Reshaping a minibinder for UvrY, swap by swap

The target is the response regulator UvrY from an unclassified Bacteroidota bacterium: MQNSSEKPKLLIVDDHAIIRRGLKFILESNFNIHEFQETESCKGLRTMLTTQKFSHLILDMQLTDGNVIEMLNEIIETYPTMSILVYTMSPEEIFGSRIMNMGVSGFLNKQADEKEVIVALTSFFTGKKYCSATVKELMSAKPSGEKSQDPFKELSERELTVMNYLLKGEGIKEISGRLNIKSSTVATFKARIFNKLGVSNIIDLKNLAEIYKFRHPVQ

The starting design is a 67-residue minibinder: SEDDFDTEEEFEAYLFKLADEGEAKYLGDPNLSPEERKRRRKQAARYYLFLIRAFPRFIIRRRKRNQ

This is the structural model for those sequences.
Amino acid sequence: MQNSSEKPKLLIVDDHAIIRRGLKFILESNFNIHEFQETESCKGLRTMLTTQKFSHLILDMQLTDGNVIEMLNEIIETYPTMSILVYTMSPEEIFGSRIMNMGVSGFLNKQADEKEVIVALTSFFTGKKYCSATVKELMSAKPSGEKSQDPFKELSERELTVMNYLLKGEGIKEISGRLNIKSSTVATFKARIFNKLGVSNIIDLKNLAEIYKFRHPVQ
Amino acid sequence: SEDDFDTEEEFEAYLFKLADEGEAKYLGDPNLSPEERKRRRKQAARYYLFLIRAFPRFIIRRRKRNQ
Repeated sequence: MQNSSEKPKLLIVDDHAIIRRGLKFILESNFNIHEFQETESCKGLRTMLTTQKFSHLILDMQLTDGNVIEMLNEIIETYPTMSILVYTMSPEEIFGSRIMNMGVSGFLNKQADEKEVIVALTSFFTGKKYCSATVKELMSAKPSGEKSQDPFKELSERELTVMNYLLKGEGIKEISGRLNIKSSTVATFKARIFNKLGVSNIIDLKNLAEIYKFRHPVQ
Repeated sequence: SEDDFDTEEEFEAYLFKLADEGEAKYLGDPNLSPEERKRRRKQAARYYLFLIRAFPRFIIRRRKRNQ
């Protein structure tokens, strides 16, 4: 553990400038941290990690130019002494335990209140792990780290086919044409997939699929 | 109030406007004593956290309506 007089070398990755500006103010006022680097993308993160050394990383999961789960696995392997705090709107009930089990220092939801944010950041900068009570409860329900629940097994064959095209970046219209079905039917399949998996957007779908290494041949 | 916005970009721009107004309110006086400036900086930080929490709520609401 570094002594308390040394400043962390901090990188913040989030594609929303209001989040980075708010974090800057909190870091300055509550932690006396006035210098840190920022980027808004997976590409920027890769560039910065290869040209500079950081002791701390605050990382959002909702980046649009790459798969954050794939990057996170690589980062943890390549930079094992760097502390990582995931700070995101992605649902903690779905992602919290899975992300913590990958070896990050903490998982913090962007809807967390002031007290929780300060506790999380204090833990982060003092080398402690942090997650919410909800995530702790979910991790306690599976203390051995069991990982046999493949949520994609609950999808029908047609839902799996639609999901595969969604993961390739195809929209409802393109999928409608490929499957020769109405766009409204594809939208219904998309809604069912999202509901069954507990996600609400394509980015979270892609991240969840990477956690489970999902593959489904298009028939 | 968050229901008045059609896009993430419009809502984020509104939050930036609120952030600028808050900074002017809490820290705009150049004659603040060092102790008063420190106290007001903490107030501004709490305000920023309030703004940060509003952004995910807007995104979650809009995505539910589009399902």

The site centers on a target helix that carries A17, I18, I19, R21, G22, F25 and I26, with H16 just before it. Alongside lie target M89, the stretch from K110 to V117, and N201. The binder covers this surface with two helices. Every structure and binding outcome here is a computer prediction, and none has been measured in the lab.

Each design makes one or more swaps in the template, meaning the best binder so far.

Design 1. L15V shortens a leucine in the binder's first helix that rests on target I18. Relative to the template, predicted binding is about unchanged. The valine still reaches I18, but the pose shifts: binder F58 picks up target H16 and I18, while binder E12 loses some of its hold. The gains and losses may cancel, and the template stays.

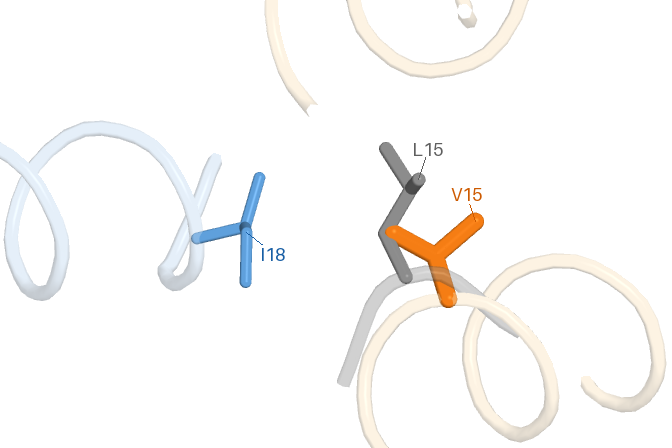
L15V beside target I18, with the old side chain in gray, the new one in orange and target residues in blue. Only one of the repeated predictions is pictured each time, with dashes for its possible hydrogen bonds; only those that persist from model to model count as bonds in the text.

Design 2. Y48N replaces a second-helix tyrosine that hydrogen bonds to target R21 and lies against R21, G22 and F25. The variant is predicted to keep roughly the template's affinity. Asparagine touches only F25, and binder A19 now meets target R21. The tyrosine's hydrogen bond seems dispensable, though the swap is not adopted.

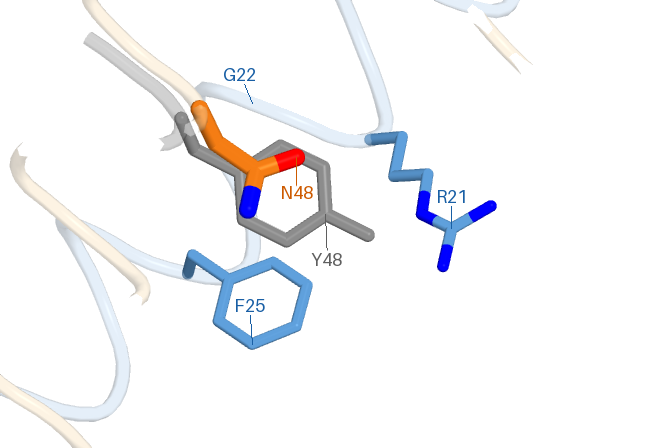
Y48N with target R21, G22 and F25.

Design 3. E12W and R46N come together. Binder E12 sits against target H16 and I18 and hydrogen bonds to the backbone of A17 and I18, while binder R46 forms a salt bridge with target E114. This design is probably looser than the template, and it is dropped. The tryptophan finds no steady contact, the asparagine only grazes E114, and the pose shifts. A carboxylate suits the exposed backbone NH groups at the start of a helix, so losing E12 may hurt, but so may losing the salt bridge.

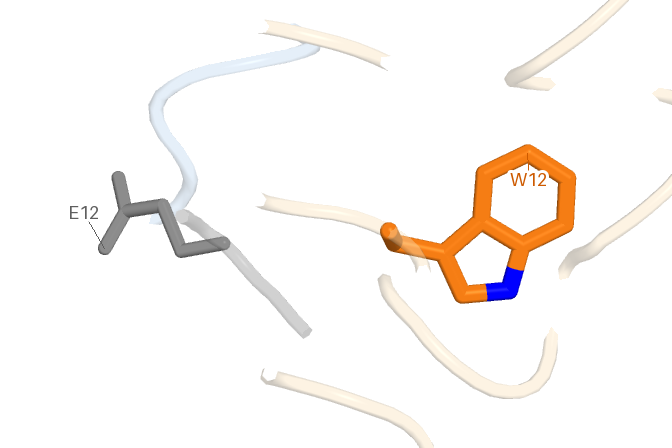
E12W, with the old binder overlaid on the new pose and no target residue near enough to draw.

Design 4. Y48V puts a small, branched hydrophobe in place of the tyrosine that spans target R21, G22 and F25. Predicted binding holds about steady, so the template stands. Valine keeps G22 and F25, and the backbone of binder F16 gains a hydrogen bond to target R21. With asparagine also tolerated, position 48 appears not to need a ring.

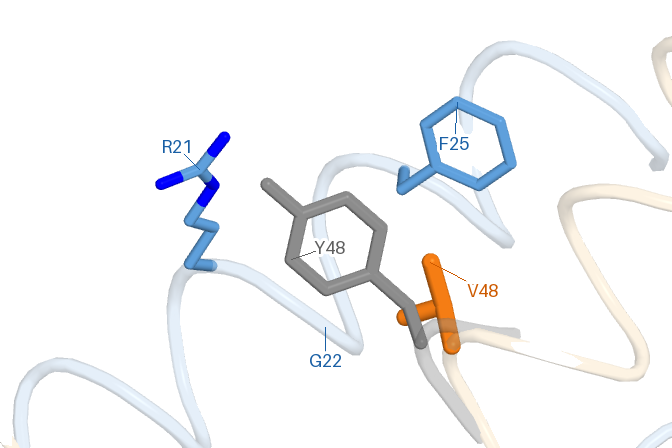
Y48V with target R21, G22 and F25.

Design 5. F16L exchanges a first-helix phenylalanine that leans on target A17, I18 and R21. The variant is predicted to gain affinity, and it becomes the template. Leucine touches the same residues, so the contacts alone don't explain the gain. A flexible aliphatic side chain may settle against this part of the target helix more easily than a rigid ring.

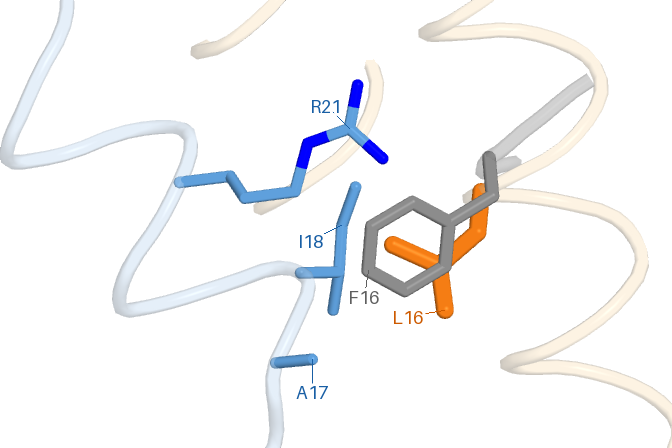
F16L with target A17, I18 and R21.

Design 6. A19T, L51F and I60Q arrive as a set. Binder A19 only brushes target I18 and R21, L51 rests on target I18, and I60 grazes target Q111. The model calls this far looser than the template, and it is set aside. Threonine hydrogen bonds to R21 and glutamine reaches target M89, but phenylalanine nearly loses I18. The salt bridge from binder E23 to R21 goes too, as does binder Y48's contact with I18. Disturbed packing around I18 is a plausible cause, though no swap is isolated.

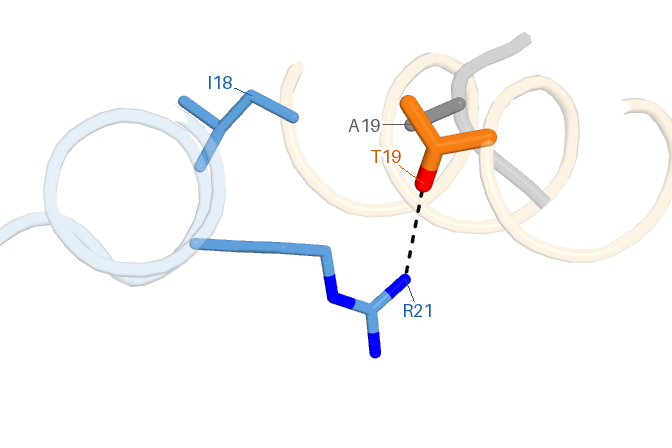
A19T with target I18 and R21.

Design 7. R41E, A44M and R53Q all fall in the second helix. Binder R41 and A44 touch target F25, while R53 lies against target Q111 and D113 and hydrogen bonds to the Q111 backbone. Predicted binding improves, and all three swaps enter the template. E41 and M44 stay on F25, and Q53 gives up D113 but bonds to the backbone of both Q111 and A112. Methionine may cover the F25 ring better than alanine, and an amide suits exposed backbone, but the credit belongs to the group.

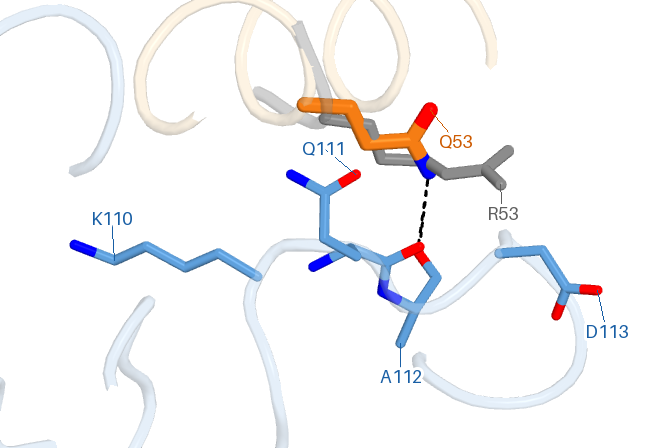
R53Q with target K110, Q111, A112 and D113.

Design 8. E23Q removes the charge from a first-helix glutamate that forms a salt bridge with target R21. The variant is expected to bind about as well as the template, which stays. Glutamine makes only glancing contact with target R21 and F25. The bridge seems to add little, perhaps because binder D20 also offers R21 a charged partner.

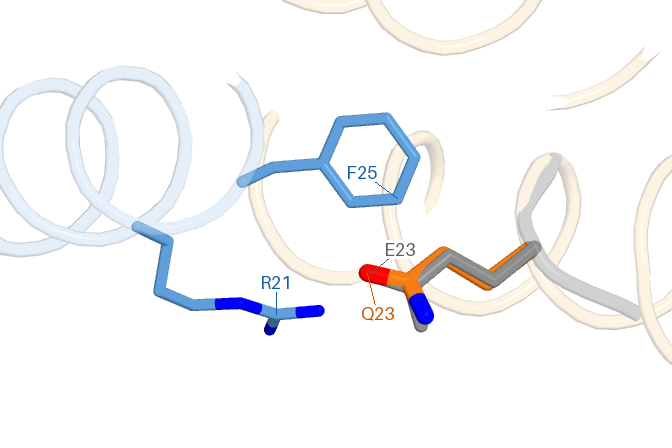
E23Q with target R21 and F25.

Design 9. I52Y enlarges a second-helix isoleucine nestled against target I19, G22 and K110. This design is probably much looser than the template, and it goes no further. Tyrosine keeps I19 and hydrogen bonds to target Y87. However, binder R46 loses its salt bridge with target E114, L49 leaves target V117, and L51 leaves target I18. The ring is likely too large for this spot and pushes the neighboring helix turns out of place, a cost the new hydrogen bond cannot repay.

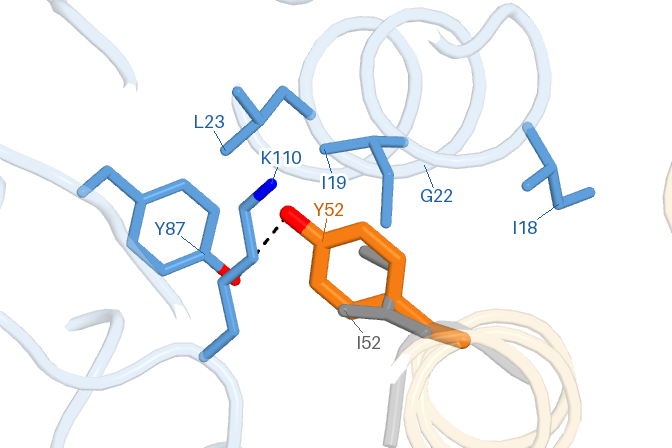
I52Y with target I18, I19, G22, L23, Y87 and K110.

Design 10. E23Y, M44D and F55T alter binder residues that respectively pair with target R21, rest on F25, and cover H16 and I18. Predicted binding deteriorates sharply, and the template is kept. The model cannot place this binder with confidence, so there are no new contacts to read. Putting a charge beside F25 and taking a ring off H16 and I18 could each undermine the packing, and the tyrosine may contribute too.

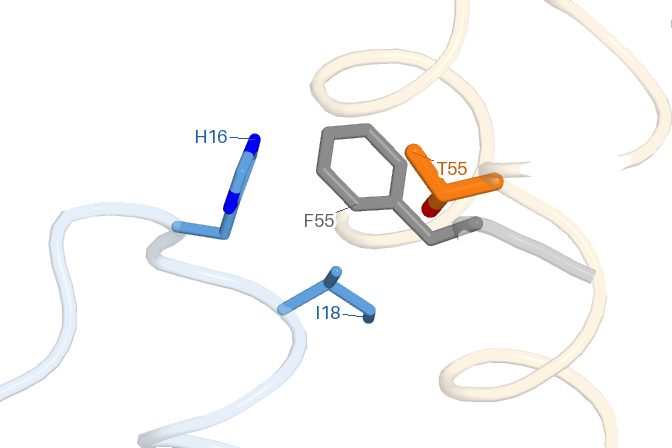
F55T with target H16 and I18.

Design 11. L16M lengthens the leucine that, in the current template, touches target A17 and I18. The variant should keep about the same predicted affinity, so leucine stays. Methionine holds both contacts and also reaches target R21. That fits the idea that position 16 prefers a flexible aliphatic side chain to phenylalanine, with some freedom in its shape.

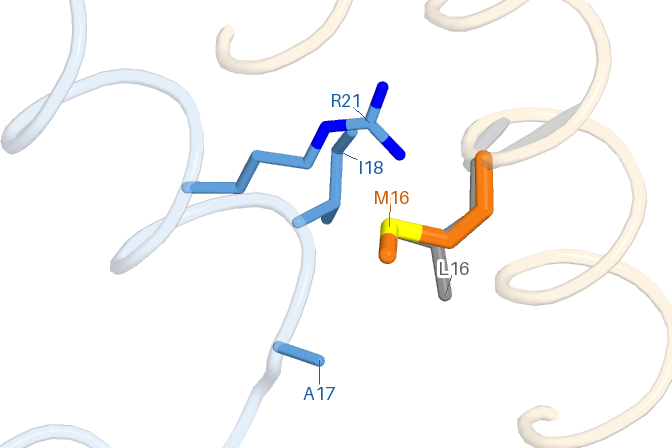
L16M with target A17, I18 and R21.

Design 12. M44I replaces the methionine lying on target F25. This one is probably looser than the template, and methionine is retained. Isoleucine still touches F25, and binder E23 now does as well, so no lost contact accounts for the drop. Isoleucine is shorter and branches close to the backbone, which may let it cover the ring less well or sit less comfortably in the helix.

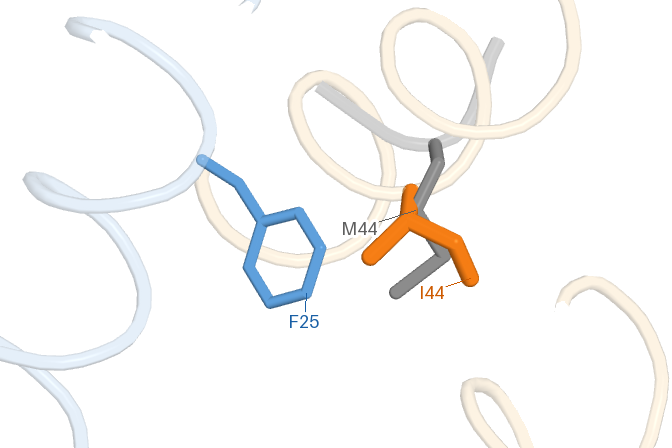
M44I with target F25.

Design 13. Q53E puts a charge on the glutamine that touches target Q111 and hydrogen bonds to the backbone of Q111 and A112. Predicted binding stays about level, and so the template remains. Glutamate keeps its place against Q111 but loses the hydrogen bonds, as expected if they involve carbonyls, to which it cannot donate. Those bonds apparently matter little on their own.

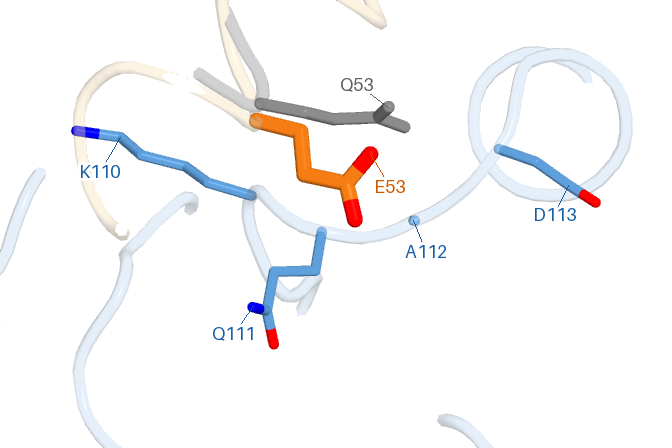
Q53E with target K110, Q111, A112 and D113.

Design 14. Q67A trims the binder's C-terminal residue, which touches target F194 and hydrogen bonds to the S200 backbone. The variant is predicted to roughly match the template and is not carried forward. Alanine makes no lasting contact with the target. Chain ends are often mobile, which may be why these contacts are so cheap to lose.

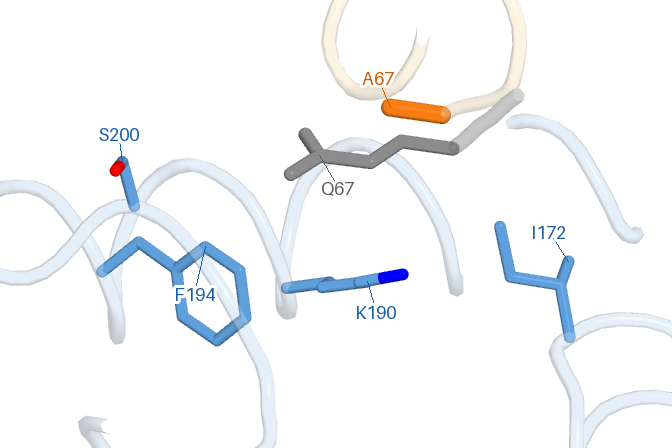
Q67A with target I172, K190, F194 and S200.

Design 15. A19V, Q53N and R57F are made together. Binder A19 grazes target I18 and R21, Q53 bonds to the backbone of target Q111 and A112, and R57 just brushes Q111. The prediction is far looser than the template, so none is kept. Valine meets R21, asparagine touches Q111 without the hydrogen bonds, and phenylalanine finds no steady partner. Since Q53E shed those bonds harmlessly, their loss is an unlikely explanation by itself. As in design 6, position 19 grows and binder L51 loses target I18, which hints at crowding without proving it.

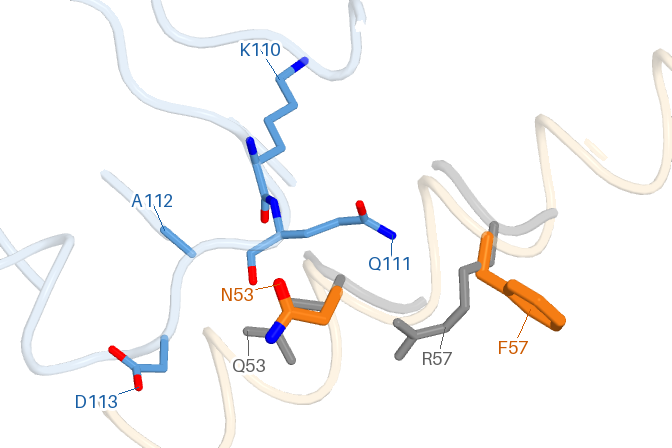
Q53N and R57F with target K110, Q111, A112 and D113.

Design 16. P56A and R63D change the far end of the second helix. Binder P56 rests on target M89, while R63 hydrogen bonds to target Q62 and touches N201. Predicted binding improves, making this the new template. Alanine meets target M89 and K110, and aspartate lies against S200 and hydrogen bonds to N201. Elsewhere, binder F55 reaches M89 and binder E8 bonds to target H16. Removing a proline may relax the helix, and a short acid may suit the polar loop, but the two effects can't be separated.

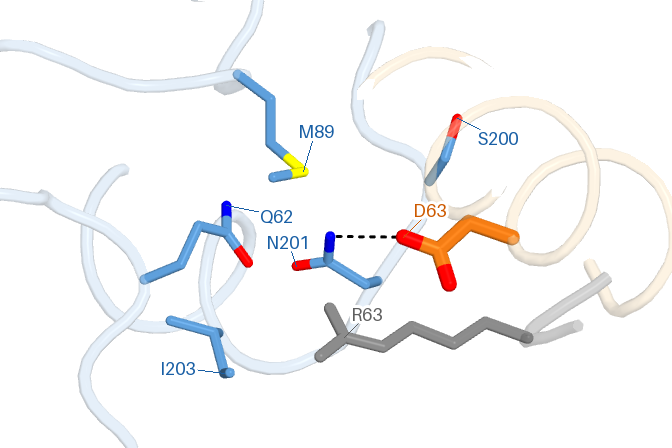
R63D with target Q62, M89, S200, N201 and I203.

Design 17. E8Q and E23Q neutralize two first-helix glutamates, one hydrogen bonded to target H16 and the other paired with target R21. The variant is expected to keep about the template's affinity, and both glutamates stay. Q8 drifts almost clear of H16, while Q23 settles on target F25. Neither charge seems essential, in line with design 8.

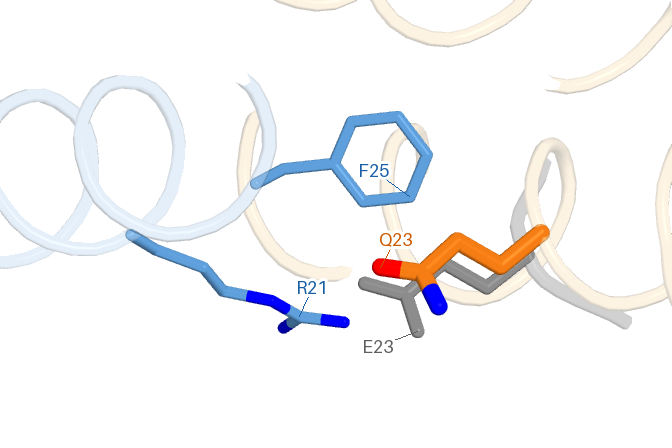
E23Q with target R21 and F25.

The best binder overall is design 16, which carries F16L, R41E, A44M, R53Q, P56A and R63D. It is predicted to bind far better than the starting design, with a confidently modelled interface. Its sequence is: SEDDFDTEEEFEAYLLKLADEGEAKYLGDPNLSPEERKRREKQMARYYLFLIQAFARFIIRRDKRNQ

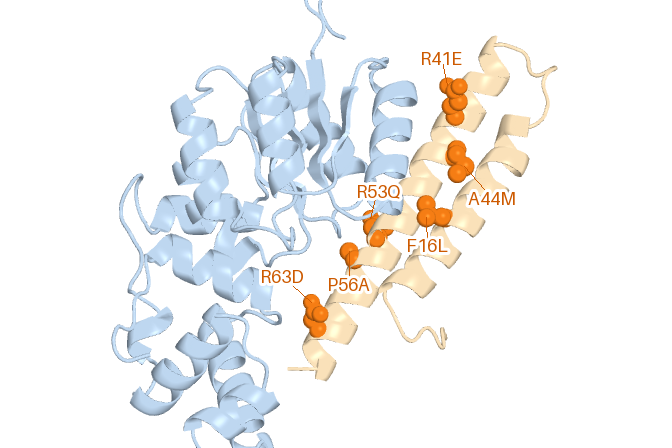
The whole final complex, with the target in pale blue, the binder in pale orange and side chains that differ from the start as orange spheres.

So what does UvrY want from a binder? The predictions favor well-fitted hydrophobic packing along the target helix from I18 to F25. That means leucine or methionine at binder position 16, a compact isoleucine at 52 against target I19 and G22, and methionine over isoleucine at 44 against target F25. Binder L51 and F55 complete the cover on target I18 and look worth keeping, although they were changed only in groups.

Around that core, the favored design keeps binder E12 at the start of the target helix and binder R46 paired with target E114. It also places a helix-friendly alanine at 56 by target M89 and an aspartate at 63 by target S200 and N201, which are predicted to help as a pair. The polar contacts of binder positions 8, 23, 48, 53 and 67 appear negotiable.

The predictions argue against a bulky ring at 52 and, less firmly, against a charge at 44 or a branched side chain at 19. On this surface, an extra hydrogen bond is unlikely to be worth disturbing the packing around it.